The target is an ADP-ribosylation factor, a small GTP-binding protein that works as a molecular switch in cells. Its sequence, Target: MGLTISSLFNRLFGKRQVRILMVGLDAAGKTTILYKLKLGEIVTTIPTIGFNVETVEYKNISFTVWDVGGQDKIRPLWRHYFQNTQGLIFVVDSNDKERIEESREELHKMLNEDELRDATLLVFANKQDLPNAMTAAELTDKLGLHNLRSRQWYIQATCATQGHGLYEGLDWLSNQLSKT

The binder is a nanobody, a single antibody domain that meets its target mainly through three loops, CDR1, CDR2 and CDR3. Starting design: QVQLQESGGGLVQAGGSLRLSCAASGRNLSENLFGWFRQAPGKEREFVATIYSSGGSTYYTDSVKGRFTISRDNAKNTVYLQMNSLKPDDTAVYYCAAGAIYRGPSDEESTYKYWGQGTQVTVSS

Residues are numbered straight along each chain as shown, not by an antibody scheme. Structures and binding effects here are all computed estimates, and only experiments could confirm them.

In its modelled pose, the starting design sits on the later part of the target chain, where two helices, a strand and a loop come together. From CDR2, Y52 rests against the target's H146, while Y59 lies on the target's R149 and hydrogen-bonds to it. CDR3 does most of the rest. The backbones of Y102 and G104 hydrogen-bond to the backbones of the target's I155 and W153, so this stretch runs along the target's strand. The Y102 side chain also covers A136, A137 and I155. R103 hydrogen-bonds to Q152 and lies against Y154, P105 rests on R151 and Q152, D107 forms a salt bridge with R149, and E108 hydrogen-bonds to Q152. So the target offers small greasy patches, aromatic rings, polar groups and a positive charge. Which binder side chains suit them?

Problem: The first mutant carries S106F. S106 sits in CDR3 and only grazes the target's H146 and R149. What happens when this small polar residue becomes a large aromatic one?

Solution: The predicted effect is negative, so the working design stays as it is. The model does not place this mutant reliably, so its new contacts cannot be read and the cause stays open.

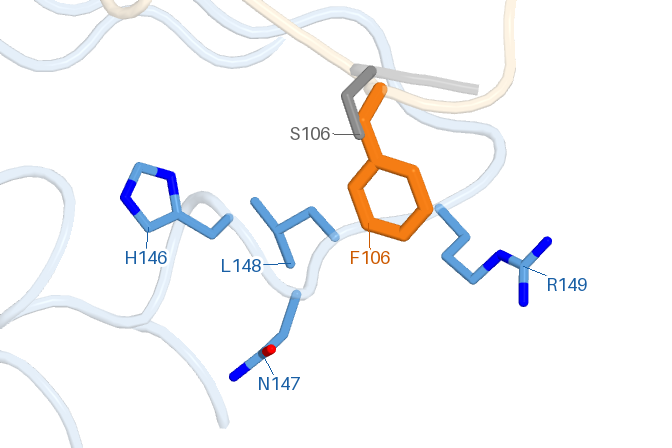
S106F in close-up, with the old side chain in gray, the new one in orange and the target's H146, N147, L148 and R149 in blue. These views use one predicted model apiece and draw its polar contacts as dashes; the discussion ignores those that don't recur across predictions.

Problem: Next come G104V + P105T, neighbors in CDR3. G104 pairs through its backbone with the target's W153, and P105 lies on R151 and Q152. Can this stretch take a branched greasy side chain followed by a small polar one?

Solution: This pair is predicted to impair binding severely, and the working design is kept. No dependable pose emerges. Glycine has no side chain, so the added bulk of valine may disturb the close backbone pairing, though the two substitutions cannot be separated.

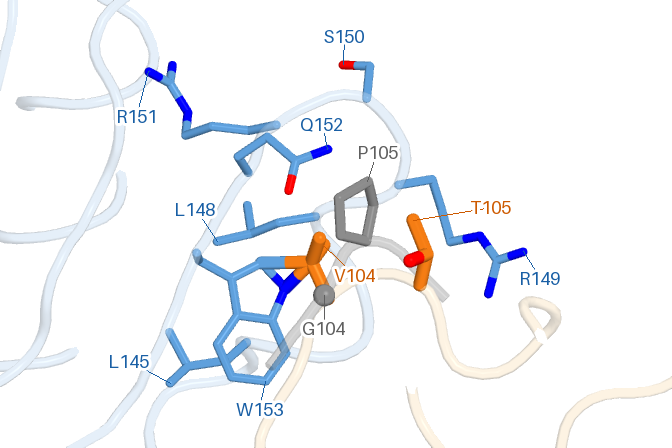
G104V and P105T beside the target's L145, L148, R149, S150, R151, Q152 and W153.

Problem: Consider Y59D + P105K. Y59, in CDR2, covers the target's R149 and hydrogen-bonds to it, and P105 rests on R151 and Q152. One substitution brings in a negative charge, the other a positive one. How does the target respond?

Solution: Badly, according to the prediction: the pair is expected to hurt binding a great deal, and neither substitution is carried forward. The mutant's contacts are not reliably modelled. A likely contributor is the lysine, whose positive charge would sit near the target's own arginines.

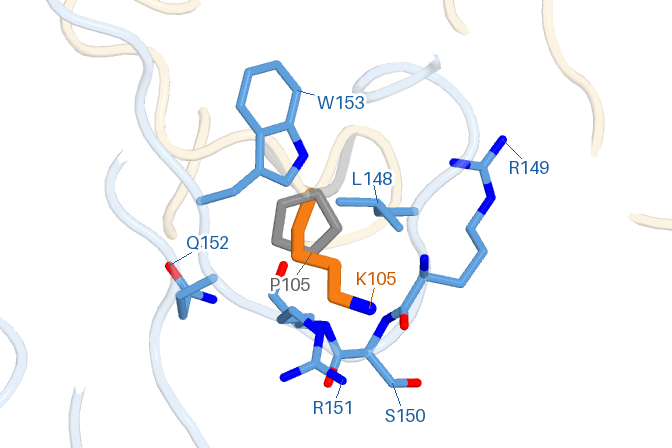
P105K laid onto the earlier design's pose, with the target's L148, R149, S150, R151, Q152 and W153.

Problem: E108D shortens an acid without changing its charge. E108, in CDR3, hydrogen-bonds to the target's Q152. Does the shorter side chain still serve?

Solution: The predicted effect is neutral, with binding about the same, and the working design keeps its glutamate. D108 still hydrogen-bonds to Q152, which probably explains why so little changes.

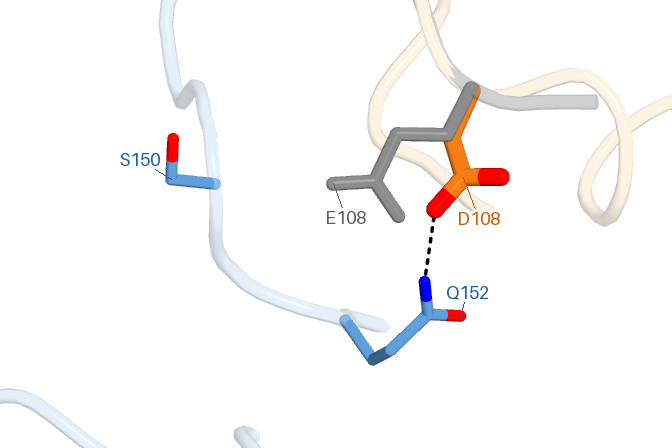
E108D close to the target's S150 and Q152.

Problem: Y52D replaces a broad aromatic residue in CDR2 with a small charged one. Y52 rests on the target's H146. Is the ring important here?

Solution: Binding is predicted to be greatly impaired by this single substitution, so Y52 stays. The mutant has no trustworthy pose. The simplest inference is that aspartate is too small and too polar to replace the ring's cover over H146.

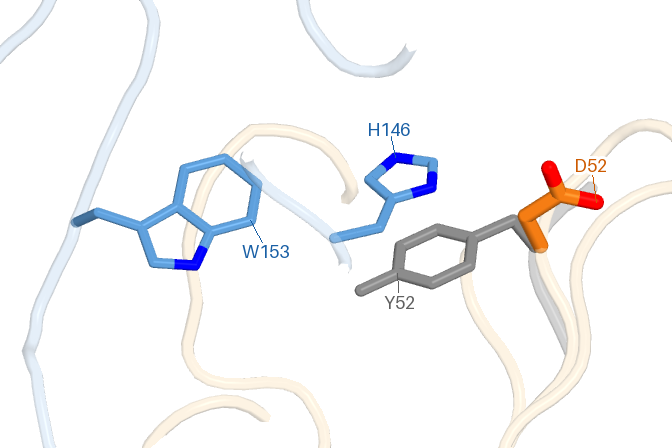
Y52D laid onto the earlier design's pose, near the target's H146 and W153.

Problem: Y102L + G104L places two leucines in CDR3. Y102 covers the target's A136, A137 and I155 and pairs with I155 through its backbone, and G104 pairs the same way with W153. Is extra greasiness enough along this strand?

Solution: The predicted effect is strongly negative, and the working design is unchanged. No clear interface can be read for the mutant. Leucine lacks tyrosine's flat ring and gives position 104 a side chain it did not have. Either change could be at fault, and the pair does not say which.

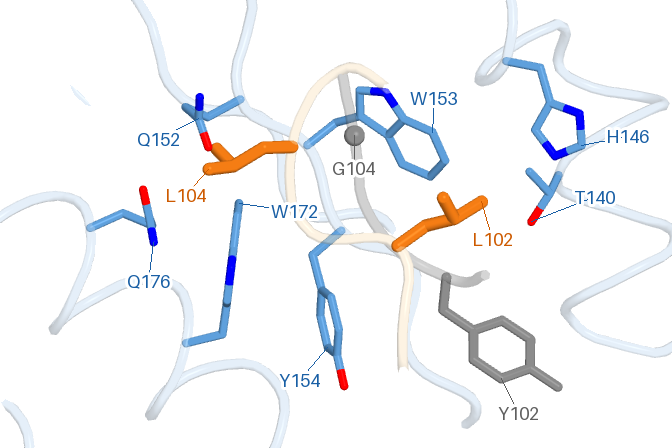
Y102L and G104L laid onto the earlier design's pose, with the target's T140, H146, Q152, W153, Y154, W172 and Q176.

Problem: L29F + Y52W enlarges one residue in CDR1 and one in CDR2. L29 has no lasting contact with the target, while Y52 lies against H146. What does a larger aromatic surface do?

Solution: Together they are predicted to improve binding, and both enter the working design. F29 still does not touch the target. W52 keeps H146 and adds T140, and I101 in CDR3 now rests on A137. Tryptophan's larger ring system probably covers more of the target, but L29F was not tested alone and may contribute too.

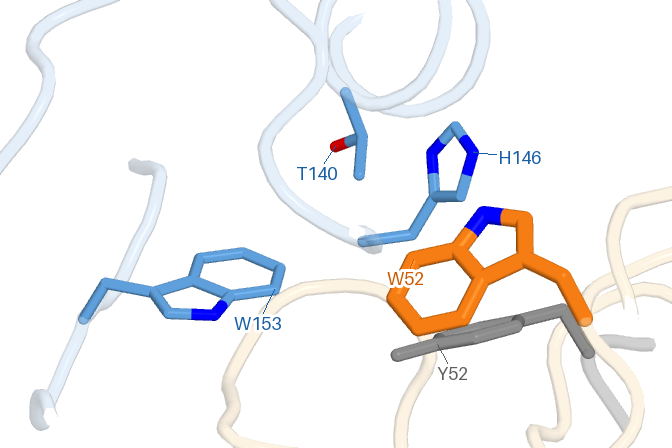
Y52W with the target's T140, H146 and W153.

Problem: P105L + S106T changes two neighbors at the tip of CDR3. P105 lies on the target's R151 and Q152, and S106 just brushes H146. Can a flexible greasy residue stand in for the proline?

Solution: The pair is expected to hurt binding badly, so the working design keeps P105 and S106. The model offers no reliable placement. Leucine is greasy, as proline is, but lacks its rigid ring, which may matter here; the threonine beside it keeps that uncertain.

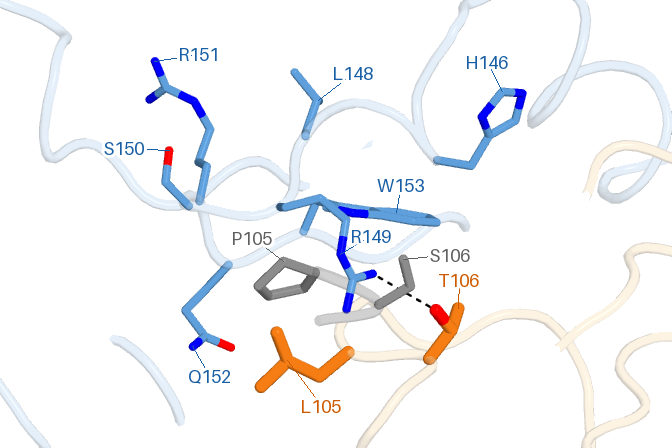
P105L and S106T near the target's H146, L148, R149, S150, R151, Q152 and W153.

Problem: A100S adds a single hydroxyl at the start of CDR3. A100 makes no lasting contact with the target. Can a residue off the interface matter?

Solution: It is predicted to improve binding by a large margin, and S100 joins the working design. Yet S100 does not touch the target either. The contacts leave this gain unexplained.

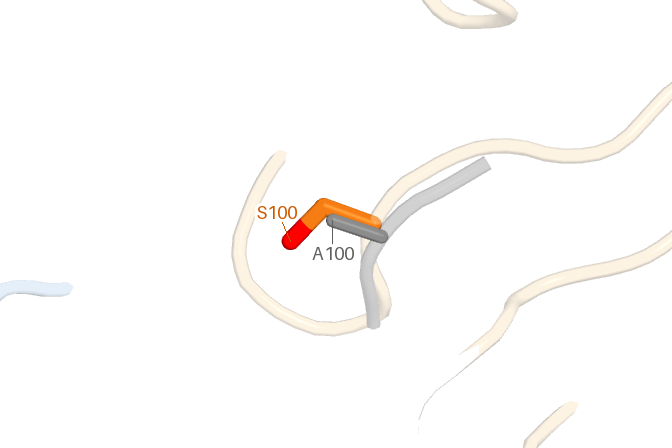
A100S in close-up, with no target residue near enough to be drawn.

Problem: S106F + E108D brings two substitutions seen earlier into the updated working design. S106 still only grazes the target's H146, and E108 hydrogen-bonds to Q152. Does the new background change the answer?

Solution: The predicted effect is again negative, and neither is kept. F106 now lies against N147 and R149, D108 holds its hydrogen bond to Q152, and S110 gains one to the same residue. In exchange, S57 in CDR2 loses its hydrogen bond to H146. That loss may weigh against the gains, but the contacts do not settle it.

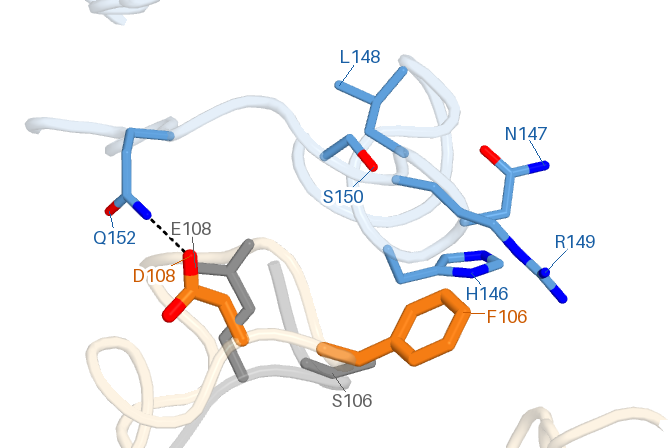
S106F and E108D with the target's H146, N147, L148, R149, S150 and Q152.

Problem: N32Y + S106F puts an aromatic residue in CDR1 and another in CDR3. N32 has no lasting contact with the target, and S106 barely meets H146. Do two added rings help?

Solution: Far from it: the mutant is predicted to impair binding severely, and it is set aside. Y32 does not reach the target. F106 does cover H146 and W153, but the binder shifts and W52 loses its own contact with W153. The two rings may be competing for the same surface, though N32Y could also be to blame.

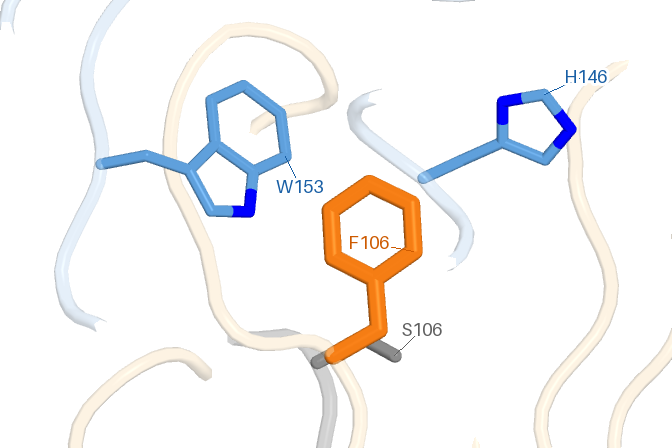
S106F beside the target's H146 and W153.

Problem: W52M + S110Y trades an aromatic residue in CDR2 for a flexible one and enlarges a serine in CDR3. W52 lies on the target's H146 and W153, and S110 lightly touches Q152. Does the exchange balance?

Solution: The pair is expected to hurt binding, and W52 and S110 remain. M52 keeps H146 but loses W153. Y110 rests on Q152, L33 reaches H146, and the I101 backbone hydrogen-bonds to H146. Meanwhile S57 loses its hydrogen bond to H146, and E108 its bond to Q152. Methionine's narrow chain probably covers less than tryptophan's rings.

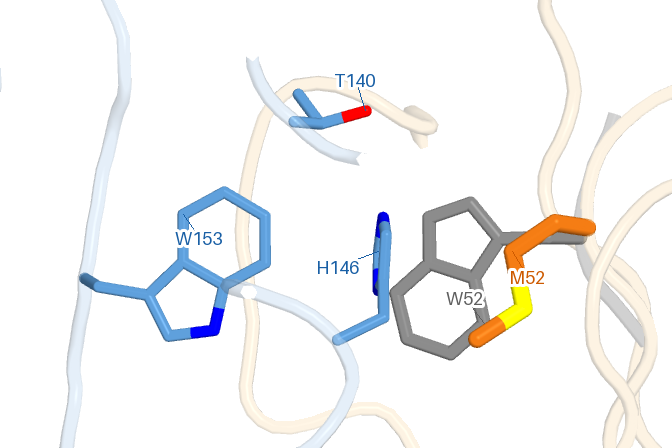
W52M with the target's T140, H146 and W153.

Problem: Y59F + G104D removes a hydroxyl in CDR2 and adds an acid in CDR3. Y59 lies on the target's R149, and G104 pairs through its backbone with W153. What do these two changes do together?

Solution: A strongly negative effect is predicted, and the working design stands. No dependable pose shows the new contacts. Phenylalanine keeps the ring at 59, so the new side chain at 104 is the likelier problem, but this mutant cannot prove it.

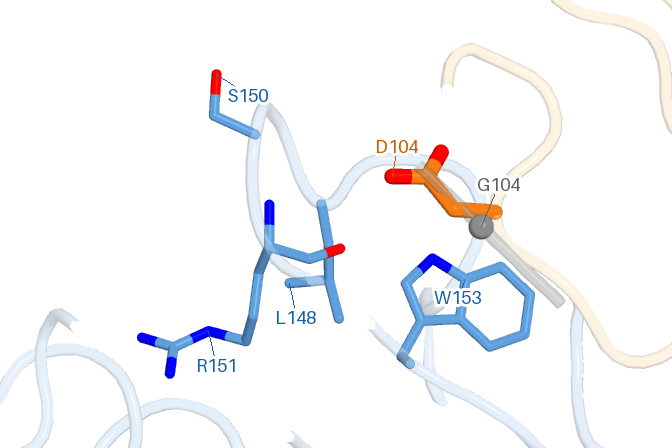
G104D near the target's L148, S150, R151 and W153.

Problem: W52Y + Y102H reduces two aromatic residues. W52 covers the target's H146 and W153. Y102 covers A136, A137 and I155 and pairs with I155 through its backbone. Are smaller rings enough?

Solution: Binding is predicted to suffer heavily, and both substitutions are dropped. Y52 keeps H146 but not W153. H102 keeps A136, I155 and the backbone pairing, but loses A137. Smaller and, at 102, more polar rings plausibly cover the target less well; how the cost divides between them is unknown.

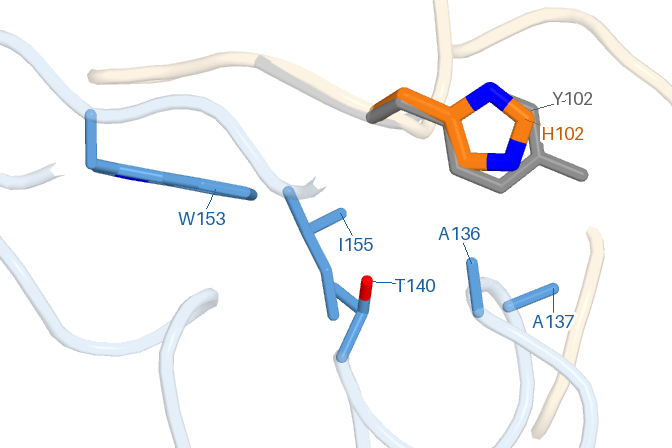
Y102H with the target's A136, A137, T140, W153 and I155.

Problem: L33A + S106F shrinks a residue in CDR1 while enlarging one in CDR3. L33 makes no lasting contact with the target in the working design, and S106 just touches H146. What does this combination bring?

Solution: The predicted effect is positive, and both substitutions are carried forward. A33 does not touch the target. F106 covers H146 and W153, while W52 gives up W153 and gains D141. The added aromatic cover may help, and the smaller residue at 33 may make room for it, but L33A was never tried alone.

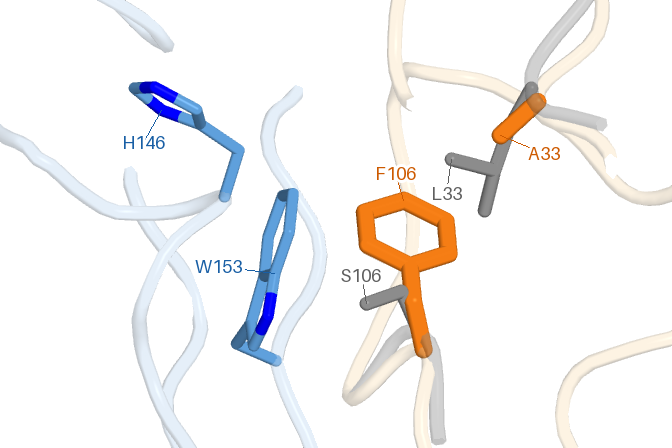
S106F and L33A, with the target's H146 and W153.

Problem: R103L + P105V makes CDR3 greasier at two positions. R103 hydrogen-bonds to the target's Q152 and lies against Y154, and P105 rests on R149, R151 and Q152. Does the loop hold its place?

Solution: It does not, and the pair is predicted to impair binding severely, so the working design is unchanged. The model puts the binder elsewhere on the target, with L103 against D67 and V105 against T48 and I49. Losing the arginine's charge and hydrogen bonding may loosen its hold on the original site, with P105V a possible partner in the damage.

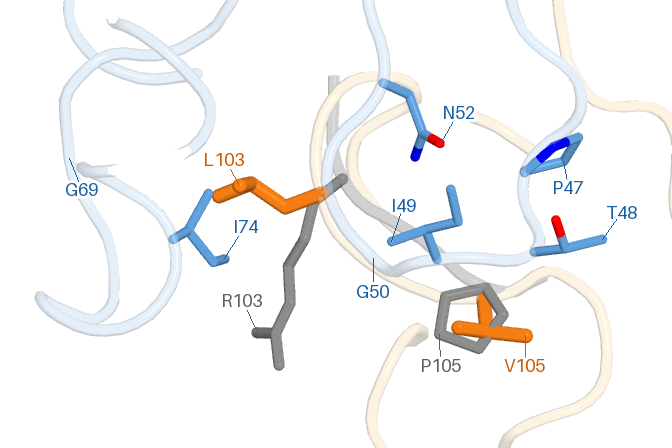
R103L and P105V in the mutant's pose, with the earlier binder laid onto it and the target's P47, T48, I49, G50, N52, G69 and I74.

Problem: D107N removes a charge and hardly alters size. D107, in CDR3, lies against the target's R149. Is shape enough?

Solution: This one substitution is expected to hurt binding greatly, and D107 stays. N107 still lies against R149, so the contact survives but the negative charge does not. The likely reason is a lost attraction between opposite charges.

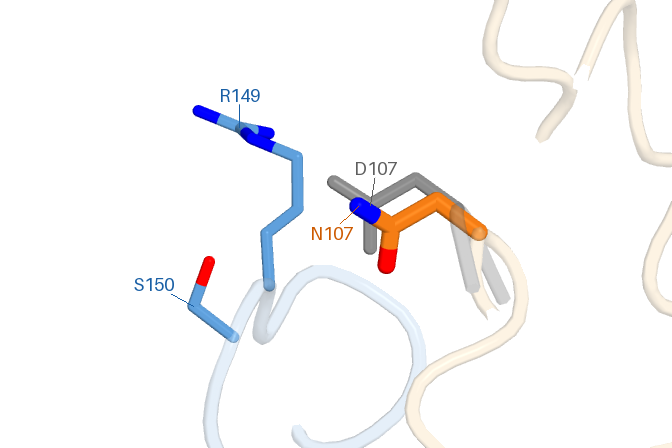
D107N with the target's R149 and S150.

Problem: R103L now comes by itself. R103 hydrogen-bonds to the target's Q152 and lies against Y154. What does the arginine contribute on its own?

Solution: A great deal, if the model is right: the predicted effect is strongly negative, and R103 is kept. No reliable pose shows where L103 goes. Leucine can neither carry the charge nor hydrogen-bond through its side chain, which plausibly accounts for the loss.

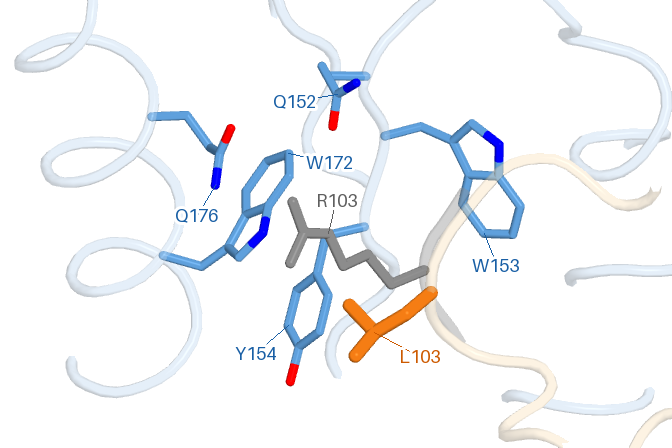
R103L near the target's Q152, W153, Y154, W172 and Q176.

The best design is therefore the mutant that added L33A + S106F, which also carries L29F, Y52W and A100S. It is predicted to bind far better than the starting design. Final design: QVQLQESGGGLVQAGGSLRLSCAASGRNFSENAFGWFRQAPGKEREFVATIWSSGGSTYYTDSVKGRFTISRDNAKNTVYLQMNSLKPDDTAVYYCAAGSIYRGPFDEESTYKYWGQGTQVTVSS

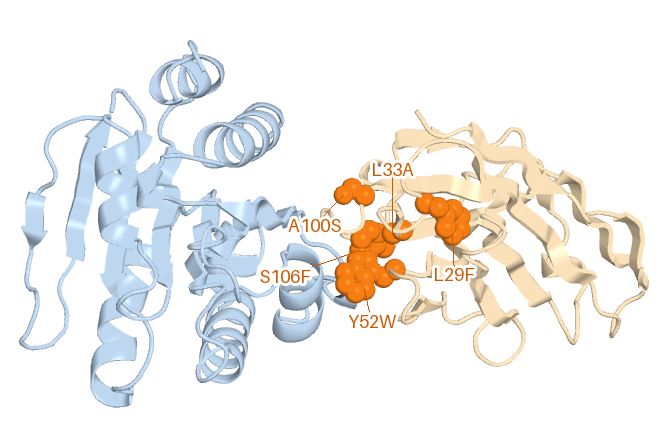
The whole final complex, with the target in pale blue, the binder in pale orange and the side chains that differ from the starting design as orange spheres.

What, then, does this target want from a binder? The predictions favor a CDR3 that runs along the target's strand, with the backbones of positions 102 and 104 paired to I155 and W153. Position 104 is best left as glycine: valine, leucine and aspartate all come out far worse, though each arrived with a second substitution. Position 102 seems to want a tyrosine over A136, A137 and I155, since leucine and histidine both fail, again in pairs.

The charged positions are clearer. Position 103 needs an arginine for Q152 and Y154, as R103L alone shows. Position 107 needs a negative charge facing R149, because even the closely matched asparagine is costly. Position 108 needs an acid that reaches Q152, and glutamate and aspartate serve about equally well.

Position 52 favors a broad aromatic residue over H146. Aspartate is strongly disfavored by itself, and tryptophan appears in the improved designs. At 59, tyrosine over R149 is the safe choice, though its replacements were only tried in company. Proline at 105 also looks worth keeping: threonine, lysine, leucine and valine all accompany large predicted losses, none of them tested alone.

Position 106 depends on its surroundings. Phenylalanine there is unfavorable in three mutants and favorable only alongside L33A, so it should be judged with its neighbors. Finally, positions away from the interface deserve attention: A100S brings a large predicted gain without touching the target, for reasons the contacts do not reveal. The main things to avoid are side chains at 104, lost charges at 103 and 107, and a small acidic residue at 52.